Designing a minibinder for a MoaD/ThiS family protein

The target is a MoaD/ThiS family protein from a Candidatus Bathyarchaeota archaeon.

Target sequence: MEVYVKFFSSLARQAGRQRIMEFKEGITLADAVEDIFRTLKRGKLRLIDERSTLSYVKVFHNGKIADGKSVLRDGDETAFYPPISGG

Starting binder sequence: DEKLRALKRLYDAAKTIADGNDTPESRERLIRAVFYVGRVVQGQPLEAVTFEGDAIVIRVPGHPPLVFSAEQLVEFAAYLIERRQRALARAAQ

Computed backbone of the complex, before any changes:
């Protein structure tokens, strides 16, 4: 199934504004987020060193606050915002 | 459409601050706009909306705080407006 993956702020500069990514039917949002950011890390995107990505970046699912246990469906849209850098 | 109106208020309030017009009045307007979106668009009561320095901190029951800059809220509001407009267009077909 295909999911629209959108990145905002500094994430867009590193990963592009949008990708369409394919996932196995029945995948949870939490698992999909891990797969997305594992792919970005192989592209040398600098993110969270050791924390779950879902608990660190702001994640929205179809325009709503994300629930990591939600099952993704074909055509769903996820949106990712980085944390505000404290410096 | 009440959802679209709420989102446009959020956009305008956040844009005001992002453009440099940051006053107690514009901050209060943004706080109220965030609460309105939480109620009408998200269907979720927000626990608190505060400024901590220049950051907007949104506290949601059972969720880690959402921390935005004004610029990020402009981006977020614009994204949600676009989503809502697509949904309304599909409903009209």

All structures here are computed, and every statement about binding comes from a score for a predicted interface rather than from a measurement.

1. The change L66D, made in the starting binder, brings a large predicted loss. L66 lies on the binder's third strand and rests against target K58 and I65, where leucine suits both the isoleucine and the hydrocarbon stem of the lysine. With aspartate there, the binder cannot be placed on the target with confidence. Burying a carboxylate probably costs more than the nearby lysine can repay. The starting design remains the running best.

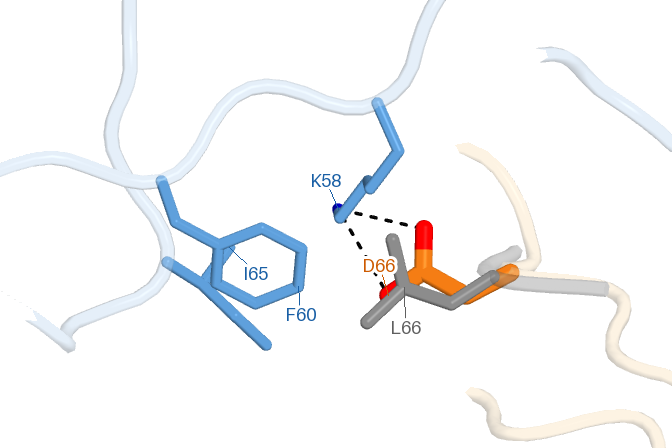
L66D beside target K58, F60 and I65, with the old side chain in gray, the new one in orange and target residues in blue. The close-ups each come from a single predicted structure, whose polar contacts are dashed; the text follows the consensus of the predictions, so the two can differ.

2. With K3P, L46F and D54K together, predicted affinity rises. Binder positions 3, in the first helix, and 54, in a loop, have no lasting contact with the target before or after. Loop residue L46 has none either, but F46 reaches target I65, and binder S69 now meets target I84. Extra nonpolar cover over I65 is a plausible cause, although this design cannot separate the changes. All three pass into the running best.

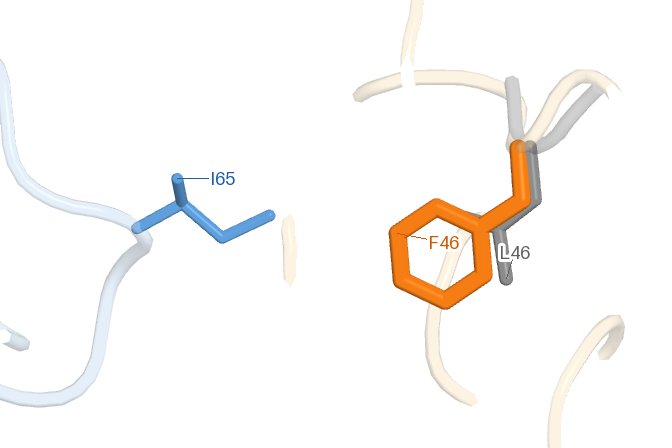
L46F shown with target I65.

3. L80N is predicted to strengthen binding greatly. In the binder's third helix, L80 leans on target G63, whereas N80 only grazes it. Binder Y79 gains packing against target K6 and loses it against E77, while binder S69 and E75 slip away from target I84 and Y81, respectively. These shifts do not explain so large a gain; perhaps a polar amide sits more comfortably than leucine beside the exposed backbone of a glycine. N80 is carried forward.

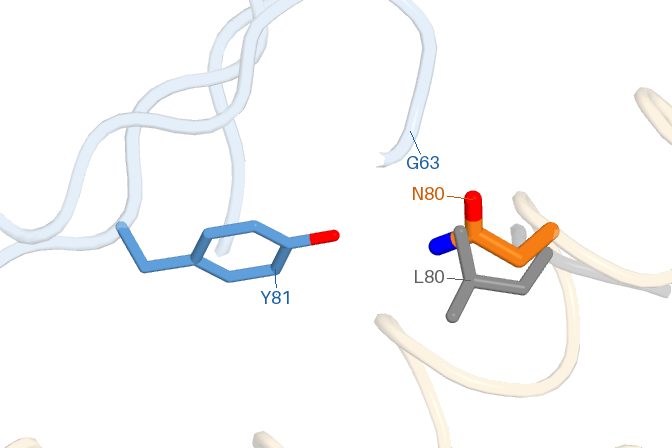
L80N near target G63 and Y81.

4. The design with T23S and Q42S is far inferior to the running best by the score. Binder loop position 23 makes no steady contact in either form. Q42, in the second helix, hydrogen-bonds to the backbone of target G63 and I65 and lies along K64 and I65. Serine keeps none of this, probably because it is too short. The backbone hydrogen bond from binder V41 to target K64 also goes, as does the contact of binder R83 with target G63. Q42S is the likelier cause, and neither change is kept.

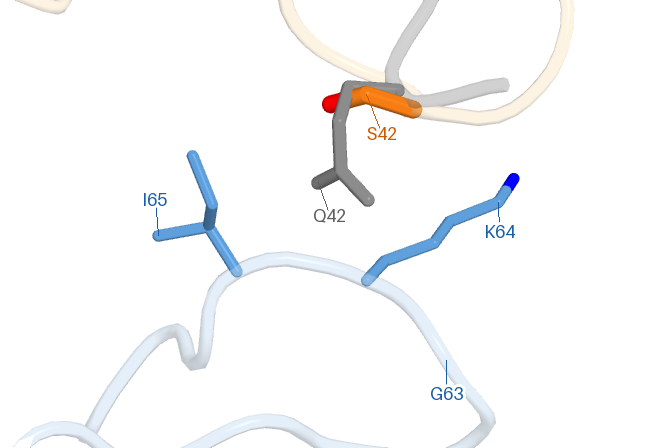
Q42S beside target G63, K64 and I65.

5. R9E and N80Q leave predicted affinity about level. Position 9, in the binder's first helix, stays out of the interface. The longer Q80 settles against target G63 and hydrogen-bonds to its backbone, with no evident benefit. Since leucine and glutamine both touch G63, the earlier gain seems to owe more to polarity than to withdrawal from that glycine. The running best keeps R9 and N80.

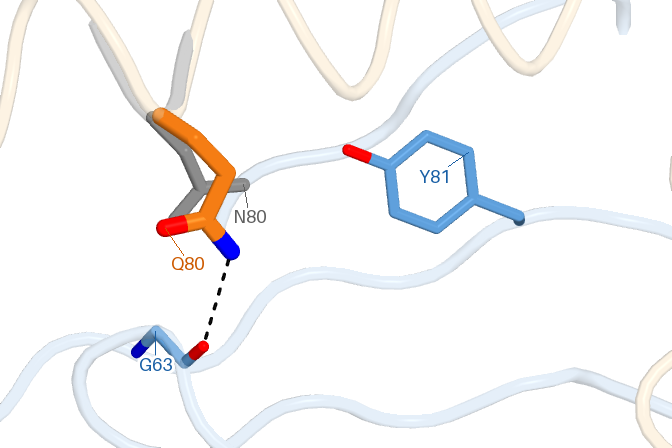
N80Q near target G63 and Y81.

6. When A55L, E75Q and F76L are combined, predicted affinity falls steeply. In the binder's third helix, E75 lies against target F8 and S9 and hydrogen-bonds to both the backbone and side chain of S9; Q75 retains only the side-chain bond. L76 still touches target F60 and Y81, but lacks the ring that F76 offers these aromatic neighbours. Binder loop residue L55 and helix residue Q72 gain packing on target I84, while V67 loses it, and binder V41 and Q42 lose hydrogen bonds to the backbone of target K64 and G63. The helix changes are reasonable suspects, though neither is isolated. All three are dropped.

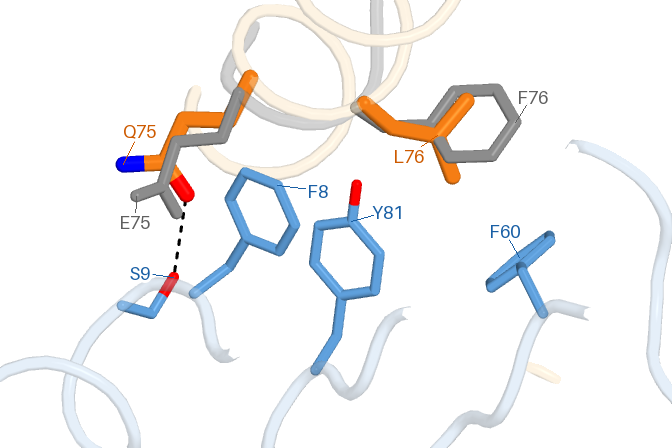
E75Q and F76L with target F8, S9, F60 and Y81.

7. Q42D on its own is predicted to weaken binding. Aspartate still touches target I65 and hydrogen-bonds to its backbone, but gives up the bond to G63 and the packing on K64. Binder V41 and R83 again lose their links to target K64 and G63. A glutamine amide can both donate and accept hydrogen bonds, whereas the shorter carboxylate only accepts, which probably leaves part of this target loop unsatisfied. Q42 stays.

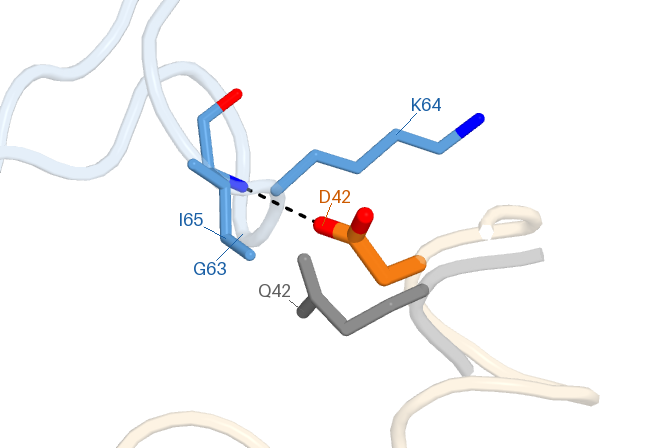
Q42D beside target G63, K64 and I65.

8. R83A gives a predicted loss. From the binder's third helix, R83 forms a salt bridge with target E77, hydrogen-bonds to the backbone of N62 and lies across N62 and G63. Alanine holds none of these contacts, and binder Y79 also parts from target A79. The reach and positive charge of arginine appear useful here, and the running best retains it.

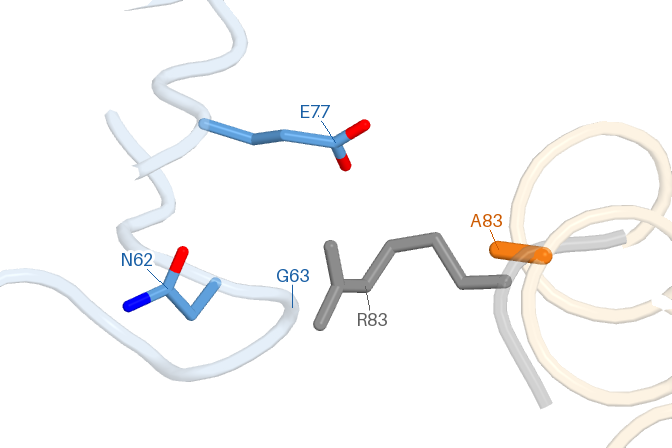
R83A with target N62, G63 and E77.

9. A design carrying Q42N, V60I and F76N is far inferior by the score. No reliable bound arrangement emerges, so only the old contacts can guide us. Q42N shortens the amide that reaches the backbone of target G63 and I65, V60I enlarges a binder loop residue already touching I65, and F76N puts a small polar group where a ring meets target F60 and Y81. Any of these could contribute, and none is kept.

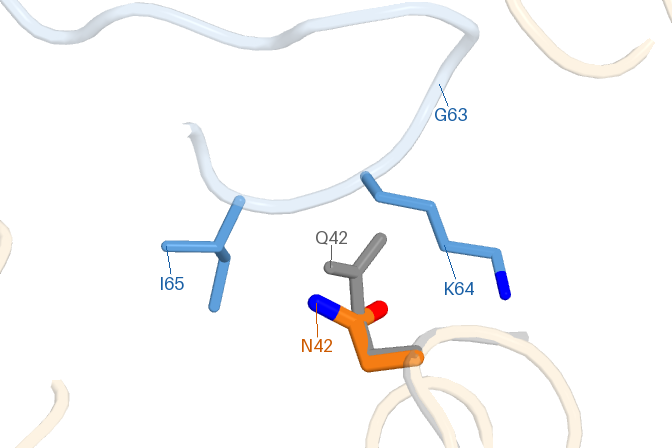
Q42N, laid onto the earlier design's pose, with target G63, K64 and I65.

10. E52D with Y79D yields a predicted gain. Binder loop position 52 has no persistent target contact either way. In the third helix, Y79 lies against target K6, F8 and A79 and hydrogen-bonds to E77; D79 keeps the F8 contact and forms a salt bridge with K6. There are apparent costs: binder D79 sits near the like charge of target E77, binder R83 is now near target K6, and binder V41 and R83 lose their hydrogen bonds to the target backbone. The new salt bridge may outweigh these, though Y79D is not tested alone. Both changes enter the running best.

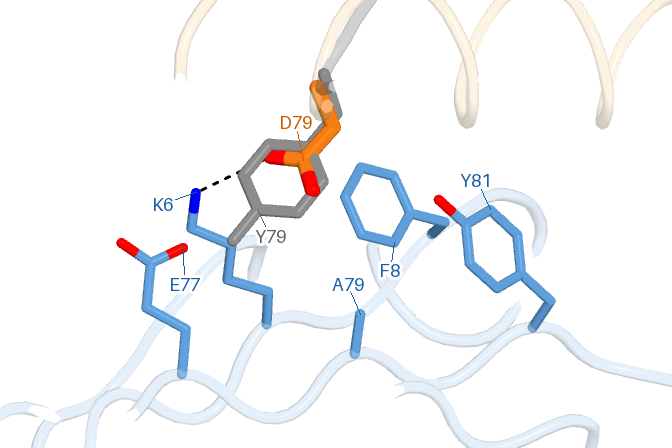
Y79D among target K6, F8, E77, A79 and Y81.

11. D1S, A6V and K8R make no appreciable difference to the score. Position 1 begins the binder chain, and positions 6 and 8 lie in its first helix. Neither the old nor the new side chains engage the target steadily, which probably explains the tolerance. The running best is unchanged.

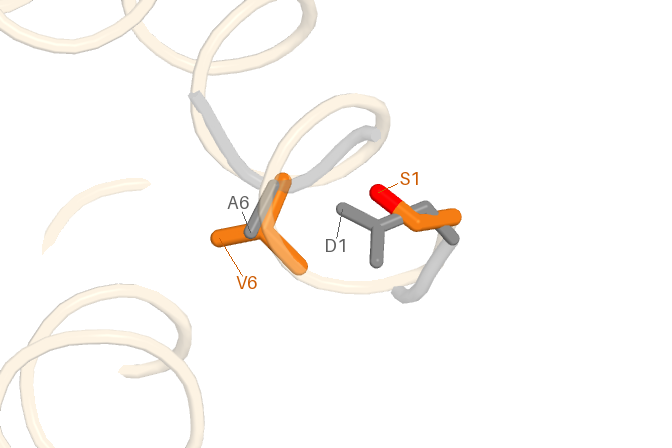
D1S and A6V, with no target residue near enough to be drawn.

12. Together, Q42R, V60Y and R86P are predicted to weaken binding severely. The complex is too uncertain for new contacts to be read. Arginine replaces the binder amide that fits the backbone of target G63 and I65, and tyrosine adds bulk where V60 meets I65. Proline removes the salt bridge from binder R86 to target E77 and may distort the third helix. The blame cannot be apportioned, and all three are discarded.

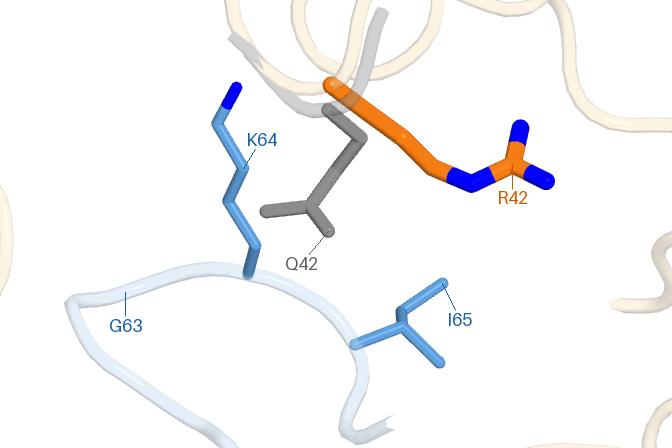
Q42R, laid onto the earlier design's pose, with target G63, K64 and I65.

13. With R9E alone, predicted affinity holds steady. Neither residue at this position in the binder's first helix keeps contact with the target, so reversing the charge seems to matter little, in line with design 5. Binder F68 loses its contact with target Y81 without a noticeable penalty. The change is not adopted.

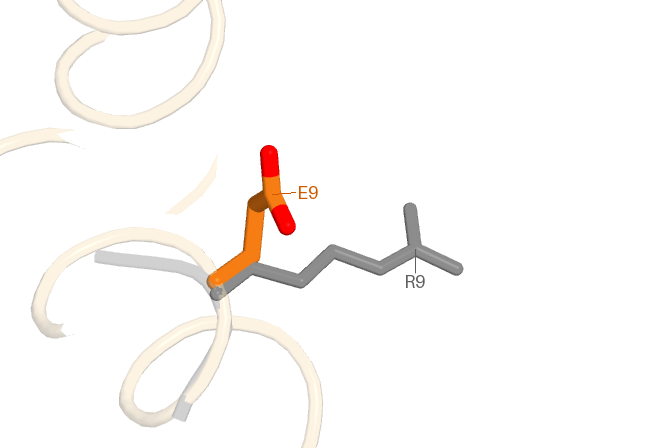
R9E, with no target residue close enough to appear.

14. Y36R brings neither a predicted gain nor a loss. Position 36 shares the binder's second helix with Q42, but neither tyrosine nor arginine there has a stable partner on the target. Even a large chemical change can apparently be tolerated outside the contact surface. The running best keeps Y36.

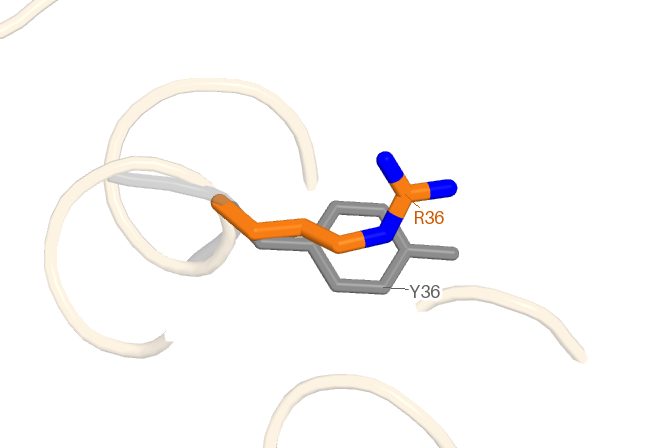
Y36R, with no target residue within drawing range.

15. Combining F46L, F68Y and R83V produces a large predicted loss. The binder no longer has a dependable position on the target. F46L removes the ring that reaches target I65, and F68Y adds a hydroxyl to a third-strand ring set against target K58, F60 and Y81. R83V removes the charge that pairs with target E77. Each is a plausible liability, and none is carried forward.

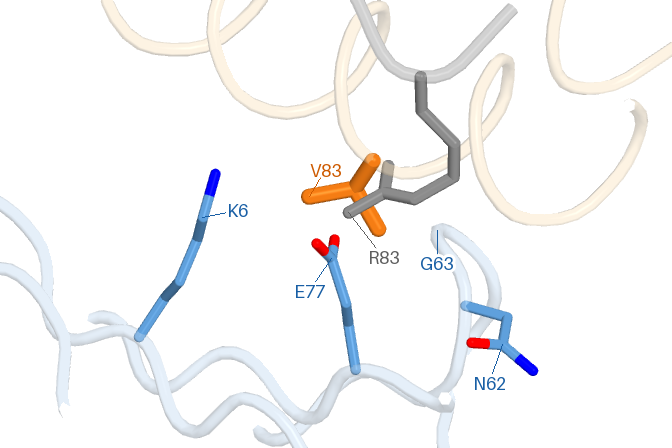
R83V with target K6, N62, G63 and E77.

16. With F68Y by itself, predicted affinity falls sharply. F68 nestles among target K58, F60 and Y81, and with tyrosine there is again no confidently modelled complex. The added hydroxyl probably lacks either room or a hydrogen-bond partner. This change would suffice to account for design 15, although that does not clear the other two. F68 is retained.

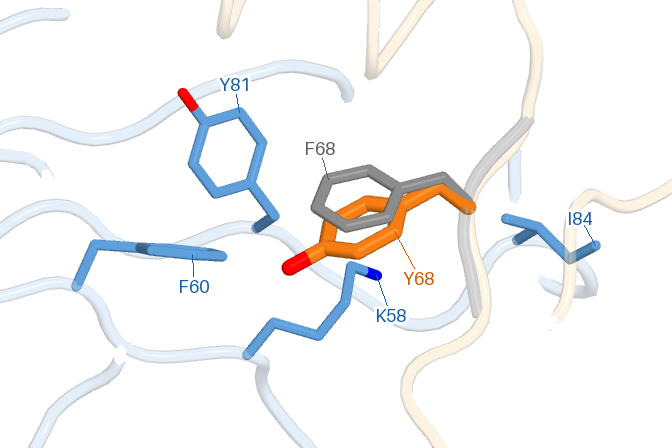
F68Y, laid onto the earlier design's pose, with target K58, F60, Y81 and I84.

The overall best is design 10, which carries K3P, L46F, E52D, D54K, Y79D and L80N. It is far superior to the start by the score, and its interface is predicted with confidence.

Final binder sequence: DEPLRALKRLYDAAKTIADGNDTPESRERLIRAVFYVGRVVQGQPFEAVTFDGKAIVIRVPGHPPLVFSAEQLVEFAADNIERRQRALARAAQ

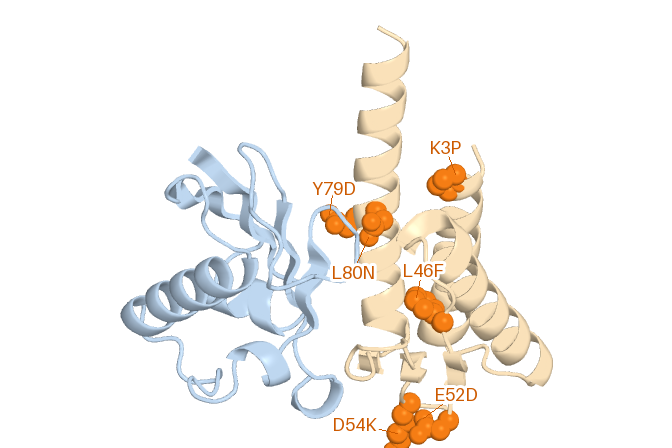
The whole final complex, with the target in pale blue, the binder in pale orange and side chains that differ from the start as orange spheres.

The predictions favor a binder with a closely fitted nonpolar centre. Binder L66 covers target K58 and I65, phenylalanines at 68 and 76 meet target F60 and Y81, and binder F46, V60 and H63 gather around target I65. Binder V67 adds a backbone hydrogen bond to target K58.

Around this centre they favor polar groups of suitable reach: glutamine at binder position 42 for the backbone of target G63 and I65, arginine at 83 for target E77, and an amide rather than leucine at 80. Binder E75 against target S9 and binder D79 against target K6 also belong to the favored pattern, although their support, like that for F46 and F76, comes only from combined changes.

The changes to avoid, by these predictions, are a carboxylate at binder position 66, a hydroxyl on the ring at 68, and shorter side chains at 42 or 83. Changes confined to binder positions outside the interface, such as 1, 6, 8, 9 and 36, offer little predicted benefit.